The target is a PIN family toxin component of a toxin-antitoxin system from a Chloroflexota bacterium.

Target sequence: MTKFVTAVFDTNILVRLRLAKSKAIRKLWDALLAGEFELITSESILAELDRVLHYPRIFDSNRLSDESVAEFIDTLRRKAVLIEELYEVWRVDEDETDNMFLAAALETYADYLVSEDKHLRAIKYYHGVQIVGLAQFQKEIGL

Starting nanobody, numbered sequentially along the chain: DVQLQASGGGSVQAGGSLRLSCVASQNVSSFRTTGWYRQVPGSQRERVALIYGDSTSYAGSVEGRFTISRDNAKNSIYLQMNNLKPEDSAVYYCRATGSRLYWGQGTQVTVSS

A model of the two together, with the target as the first chain:
């Protein structure tokens, strides 16, 4: 019986999904679209993604357009599970930017937080959430 | 907004059965996943059973004893719990996801030895 997993991706992982530069990333995107795992996100995470995708070194270098960024974010709204970051989630409300990923994972009892951020990765495990890198996550879902 | 109402909990002797119900305020077929979680005070809430697409998934501790099902006509999701054990005692919550995540209020299940 295949175990269905739920994950939160940090902003850099989401940027890599948009840029789709490797076969492994494209397979991960296809798995999301096919519903093979559940991605949790929030308007705060999507707002940060929108901002980061508009950095000139990303936007210009990858020939993005306002329309293509909006389409990607809209796809995430439709394919991921969008949570309201209630401010009472609060139990993890300090260090605002990094905490929003952990808060989303904790509030939803997600299996994984996927991040390459060394500070998040150093935690490894927090209240039932495993904090893993992209390669390990792909292995866990059979990619 | 979507509301989920869980019911059917109660007290039962070990070896007994209960059937939990979760009624949604919208068409349950519109959700991408529906399922049941449970929580013992002081522990993490854990997934018990899930429907996703045409598939089901169960926690190993309940597989073969519990059955999740969906009745679209009644906008309901059920958990049939057979051969109950004291370690199944918990508050049970239904959960549904679509574009958003929804939780029902809990229903207490107590299994006495």
């Amino acid at each position: 019986m295949t175990k269905f997993v739920t994950a939160v991706f940090d902003t850099n992982i989401l940027v890599r999904l948009r840029l789709a530069k490797s076969k492994a990333i494209r397979k991960l995107w296809d798995a999301l679209l096919a519903g093979e795992f559940e991605l949790i996100t929030s308007e705060s995470i999507l707002a940060e993604l929108d901002r980061v995708l508009h950095y000139p070194r990303i936007f210009d270098s990858n020939r993005l357009s306002d329309e293509s960024v909006a389409e990607f974010i809209d796809t995430l709204r439709r394919k991921a599970v969008l949570i309201e970051e209630l401010y009472e989630v609060w139990r993890v409300d300090e260090d605002e930017t990094d905490n929003m990923f952990l808060a989303a994972a904790l509030e939803t009892y997600a299996d994984y937080l996927v991040s390459e951020d060394k500070h998040l990765r150093a935690i490894k495990y927090y209240h039932g959430v495993q904090i893993v890198g992209l390669a390990q996550f792909q292995k866990e879902i059979g990619l | 907004d979507v509301q989920l109402q869980a019911s059917g909990g109660g007290s039962v002797q070990a070896g007994g059965s209960l059937r939990l119900s979760c009624v949604a305020s919208q068409n349950v077929s519109s959700f991408r996943t529906t399922g049941w979680y449970r929580q013992v005070p002081g522990s993490q809430r854990e997934r018990v059973a899930l429907i996703y697409g045409d598939s089901t998934s169960y926690a190993g501790s309940v597989e073969g004893r519990f059955t999740i099902s969906r009745d679209n006509a009644k906008n309901s999701i059920y958990l049939q719990m057979n051969n109950l054990k004291p370690e199944d005692s918990a508050v049970y919550y239904c959960r549904a996801t679509g574009s958003r995540l929804y939780w029902g209020q809990g229903t207490q299940v107590t299994v006495s030895s």

All structures and binding outcomes here are computational predictions, and none comes from an assay.

Trial 1 makes R100E in the binder's CDR3, which is predicted to strongly destabilize the complex. In the starting design, R100 forms a salt bridge with target E84. Glutamate would put like charges side by side, a likely reason why the variant has no reliable binding pose. The starting design remains the current lead.

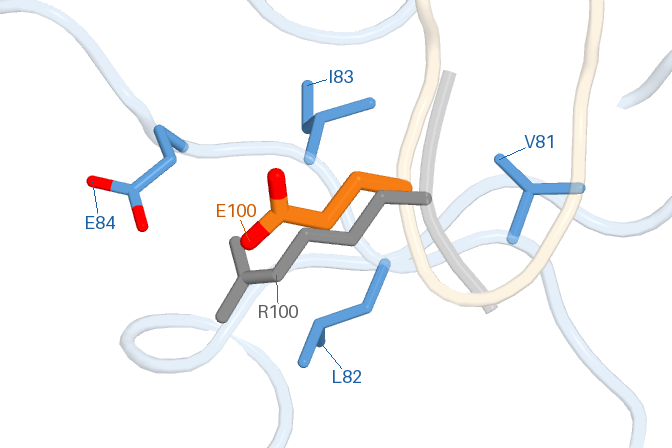
R100E overlaid on the earlier pose near target V81, L82, I83 and E84, with the old side chain gray, the new one orange and target residues blue. Dashes in these pictures mark polar contacts in a single prediction; some don't hold up in repeat predictions, and the text doesn't count them.

Trial 2 combines L50W in CDR2 with T97V in CDR3, and predicted binding is greatly reduced. L50 rests against target F4, while T97 hydrogen bonds to target E38 and touches target V81. Tryptophan may be too bulky, and valine keeps threonine's shape but lacks its hydroxyl. The variant cannot be placed with confidence, and either mutation could be responsible. Neither is kept.

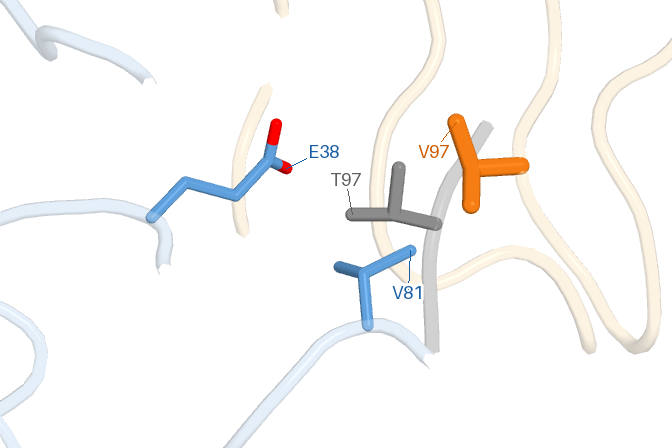
T97V beside target E38 and V81.

Trial 3, R32P in CDR1, is strongly disfavored by the calculation. R32 hydrogen bonds to the backbone of target R78 and A80, at the end of a helix. Proline cannot donate such bonds and also constrains the loop's shape, either of which could explain why no convincing pose emerges. Arginine stays.

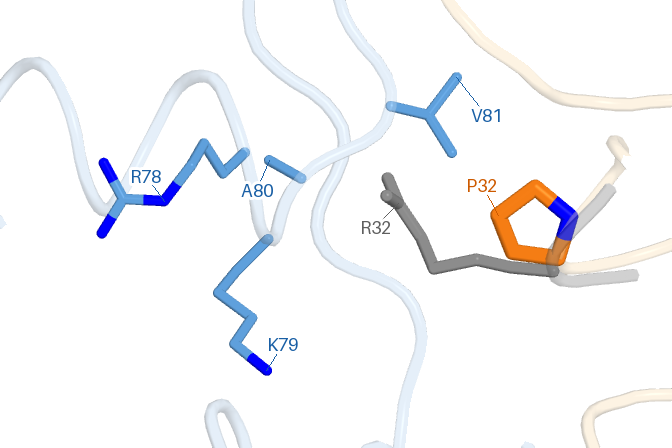
R32P next to target R78, K79, A80 and V81.

Trial 4 introduces R95V in CDR3, with a large negative predicted effect. R95 forms a salt bridge with target E38, a strand residue that also accepts hydrogen bonds from binder T33 and T97. A short, neutral valine would leave that carboxylate without its positive partner. The variant has no dependable pose and is dropped.

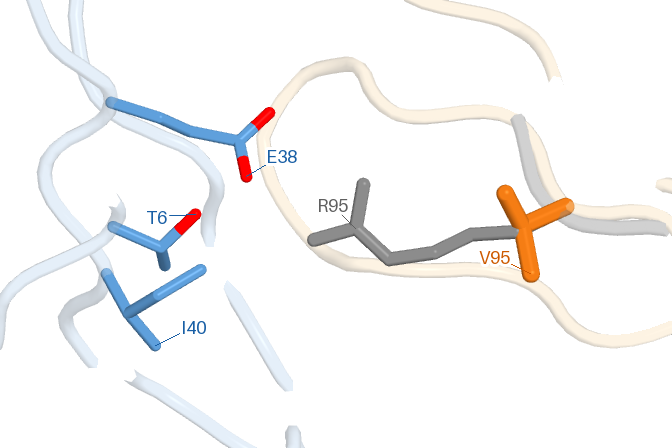
R95V overlaid on the earlier pose, with target T6, E38 and I40.

In trial 5, Y52R in CDR2 is expected to hurt binding. Y52 lies against F4, in the target's N-terminal loop. A flexible, charged arginine is probably a poorer partner for that phenyl ring, although its own contacts cannot be modelled reliably. The current lead keeps its tyrosine.

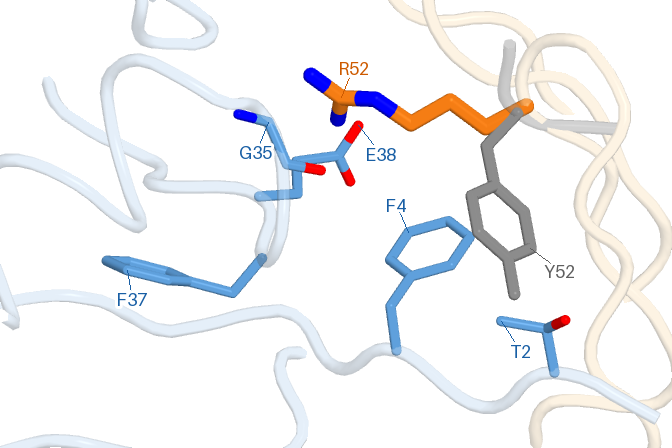
Y52R among target T2, F4, G35, F37 and E38.

Trial 6 tests L101W in CDR3, and predicted binding is sharply reduced. L101 sits against T108 in a target helix. The much larger indole may not fit where leucine does, but without a trustworthy pose, crowding is only an inference. The mutation is discarded.

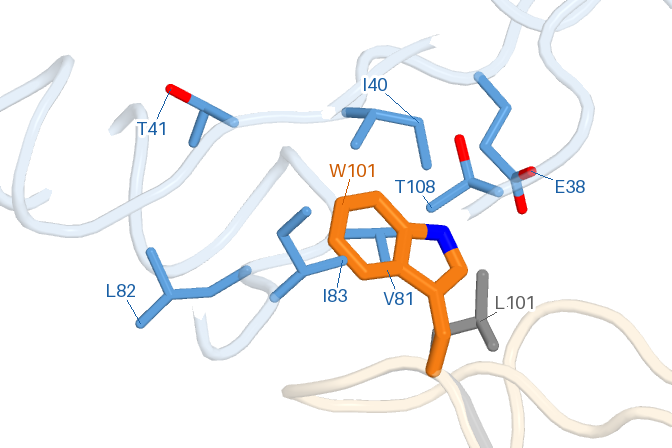
L101W overlaid on the earlier pose, with target residues including I40, V81, I83 and T108.

Trial 7 makes Y52L, which the calculation strongly disfavors. Leucine replaces the ring that meets target F4 with a shorter, branched group, and no clear binding mode results. Hydrophobicity alone appears insufficient here, so a flat face or longer reach may matter. Y52 is retained.

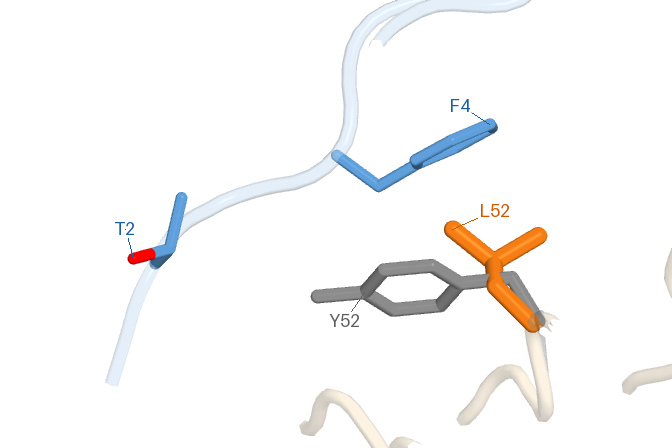
Y52L overlaid on the earlier pose, near target T2 and F4.

Trial 8, T97M, is predicted to destabilize the complex substantially. Methionine removes the hydroxyl that bonds to target E38 and needs more room beside target V81. The variant's placement is uncertain, but the result suggests that this CDR3 position suits a small polar residue. The starting design is still the current lead.

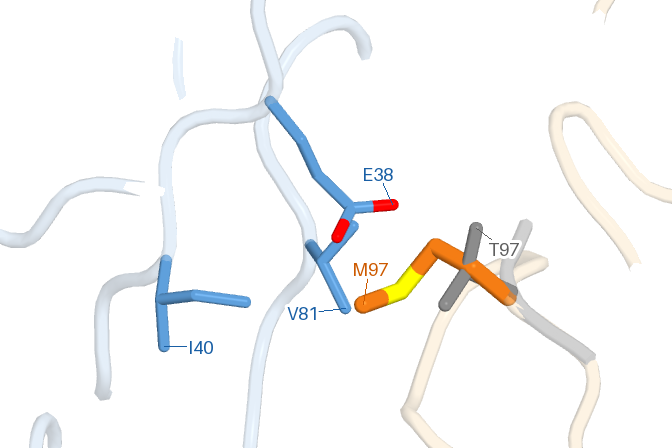
T97M overlaid on the earlier pose, with target E38, I40 and V81.

Trial 9 introduces S57D in CDR2, and predicted binding is improved. Both serine and aspartate only graze target K3 and F4, so direct contacts do not explain the gain. A negative charge near the lysine may add some longer-range attraction. The S57D variant becomes the current lead.

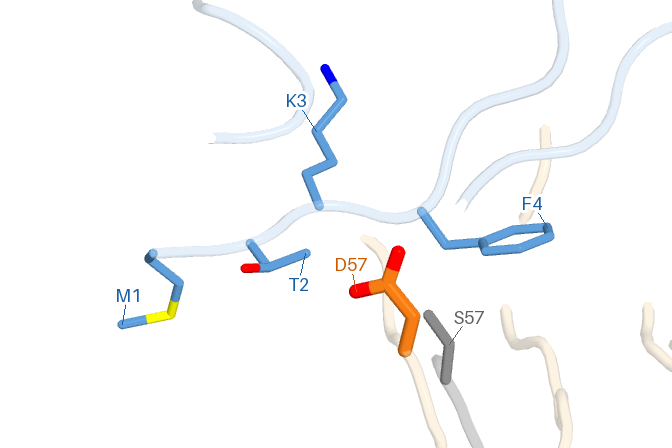
S57D near target M1, T2, K3 and F4.

Trial 10 adds Y52N to this lead and is expected to hurt considerably. Asparagine's small polar amide offers little surface to replace tyrosine's packing against target F4, which may be why the variant finds no well-defined pose. It is not carried forward.

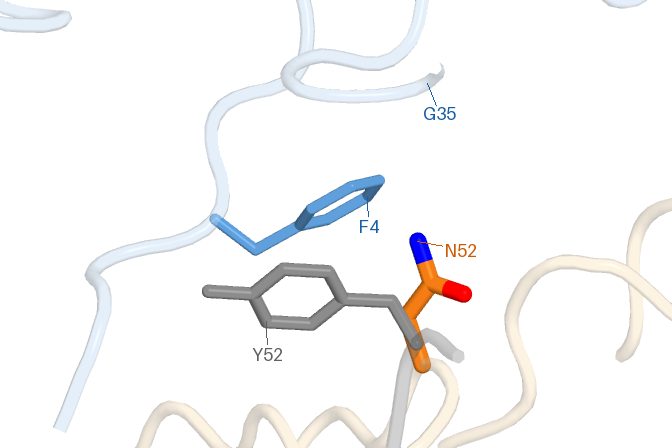
Y52N with target F4 and G35.

Trial 11 pairs R32H with Y52F, and the predicted effect is strongly negative. In the current lead, R32 hydrogen bonds to the backbone of target R78 and K79 and leans on K79. H32 loses this hold and merely brushes target F4, G35 and E38. Binder R100 also loses its packing against target L82. F52 still meets target F4, which casts suspicion on R32H, though the trial does not separate the mutations. Both are dropped.

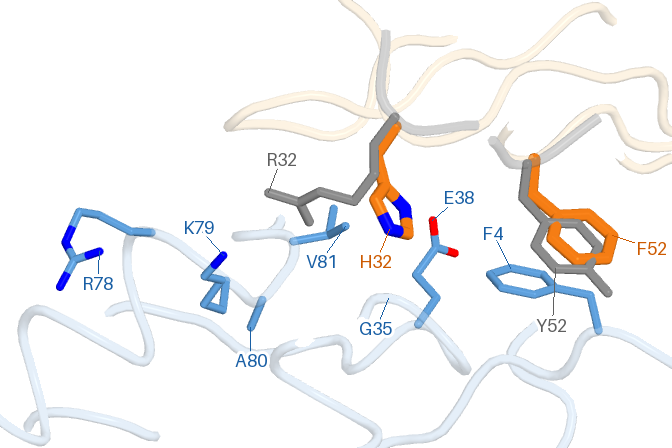
R32H and Y52F with target residues including F4, E38, R78 and K79.

In trial 12, L50R reduces predicted binding. Arginine preserves leucine's contact with target F4 and adds hydrogen bonds to the F4 backbone and to target T6. Elsewhere, binder R95 gains a hydrogen bond to the backbone of target T108, and binder R100 regains its salt bridge with target E84. However, binder framework residue R47 loses its bond to the F4 backbone. The contacts do not readily explain the decline, though the cost of partly burying a charge may outweigh the new bonds. L50 stays.

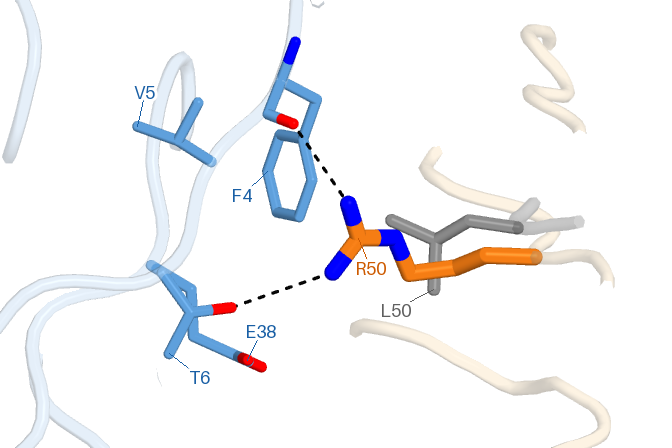
L50R beside target F4, V5, T6 and E38.

Trial 13 tests R32W, and predicted binding is essentially unchanged. Tryptophan gives up arginine's hydrogen bonds to the target backbone and instead lies across target R78, K79, A80 and V81. Binder R47 also comes close to the like charge of target K3. Broad packing seems able to stand in for the lost bonds, so a positive charge is apparently not essential at position 32. The current lead keeps R32.

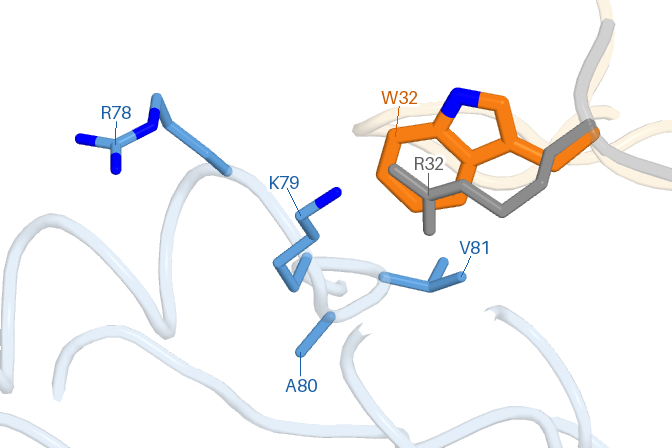
R32W with target R78, K79, A80 and V81.

Trial 14, R95M, is heavily disfavored by the calculation. Methionine retains much of arginine's length but cannot form the salt bridge with target E38, and it yields no credible pose. Together with R95V, this suggests that the charged group is what matters. R95 is kept.

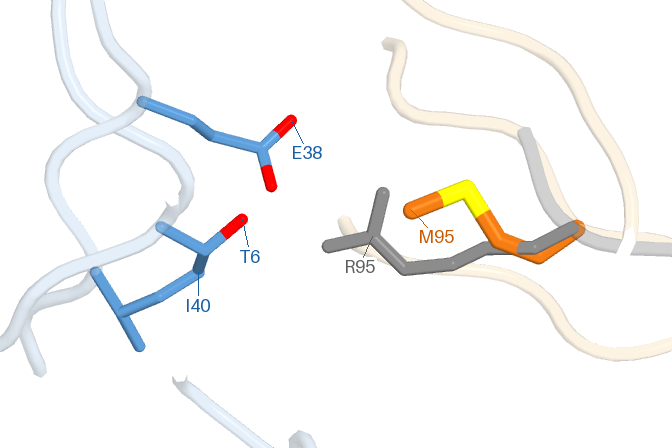
R95M overlaid on the earlier pose, with target T6, E38 and I40.

Trial 15 makes S99T in CDR3, which is predicted to stabilize the complex. Both residues form the same main-chain hydrogen bond with the backbone of target L82, so the contacts leave the gain unexplained. Threonine's branched side chain may favor the extended shape needed to pair with that strand. S99T joins S57D in the current lead.

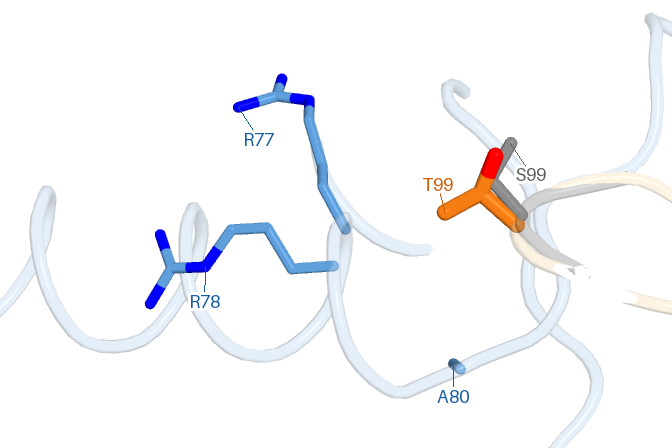
S99T near target R77, R78 and A80.

Trial 16 combines Y52H and D57E in CDR2, and the predicted effect is positive. Histidine keeps a flat ring against target F4. In the current lead, D57 now touches target K3 and hydrogen bonds to the F4 backbone. The longer E57 does the same and also packs against F4, while binder R47 loses its salt bridge with target D111. The extra packing may help, but neither mutation can be credited alone. Both enter the current lead.

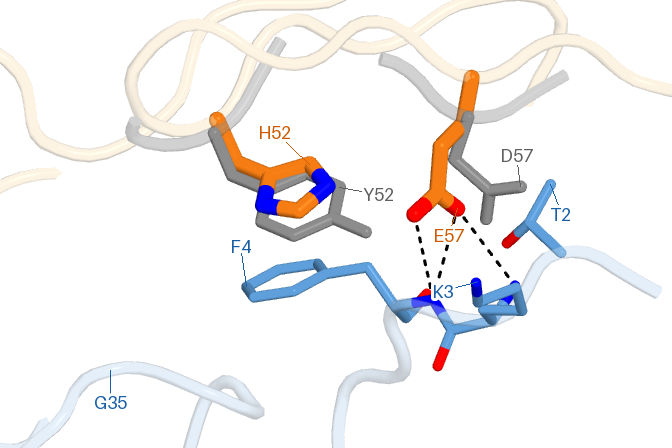
Y52H and D57E with target T2, K3, F4 and G35.

Trial 17 tests H52F, and predicted binding is reduced. Either ring rests on target F4, and binder R47 even recovers its salt bridge with target D111, so the contacts do not account for the loss. A ring with a polar group may suit this position better than a purely hydrophobic one. H52 is retained.

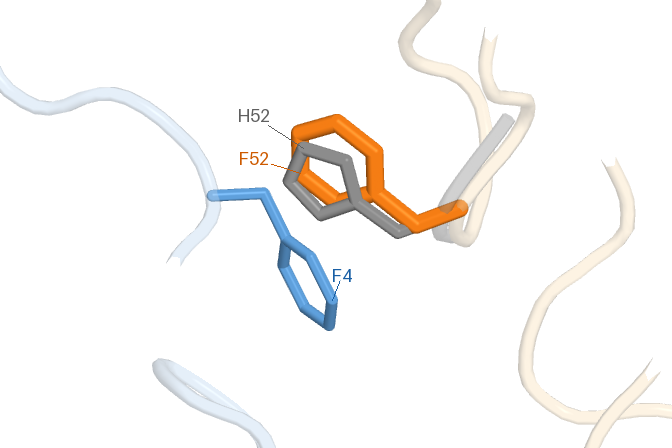
H52F beside target F4.

The best design overall comes from trial 16. It carries Y52H, S57E (by way of S57D) and S99T, its interface is modelled with confidence, and its predicted binding is greatly improved over the start.

Final sequence: DVQLQASGGGSVQAGGSLRLSCVASQNVSSFRTTGWYRQVPGSQRERVALIHGDSTEYAGSVEGRFTISRDNAKNSIYLQMNNLKPEDSAVYYCRATGTRLYWGQGTQVTVSS

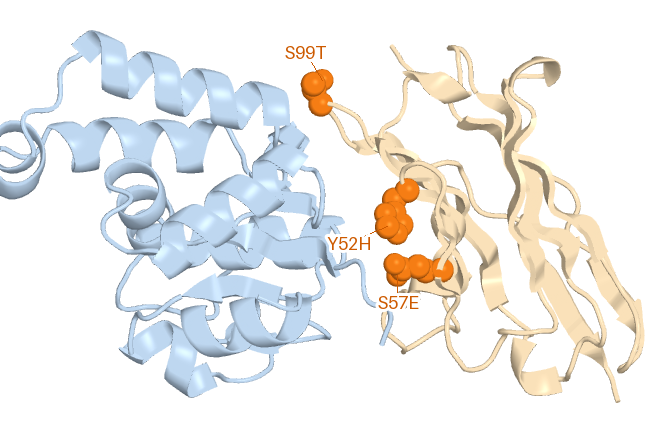
The whole final complex, with the target pale blue, the binder pale orange and side chains that differ from the start as orange spheres.

Against this target, the predictions favor a binder that gives target E38 polar partners and surrounds target F4 with close packing. At E38, that means binder R95 for charge and the small hydroxyl side chains of T33 and T97 for hydrogen bonds. At F4, it means leucine at binder position 50, a ring with a polar group (histidine or tyrosine) at 52, and an acidic residue at 57 near target K3. H52 with E57 is the most favored combination tried.

Along the target stretch from R78 to E84, the predictions favor a large residue at binder position 32, either arginine for backbone hydrogen bonds or tryptophan for packing. They also favor binder T99 beside the target strand and R100 near target E84. Binder L101 covers target T108, while framework residues Q44, R45, R47 and W103 supply further contacts that no trial tests directly.

The calculations argue against hydrophobic replacements at binder positions 95 and 97, a negative charge at 100, tryptophan at 101 and proline at 32. They also disfavor losing the ring at 52 and placing arginine at 50, even though the latter adds hydrogen bonds.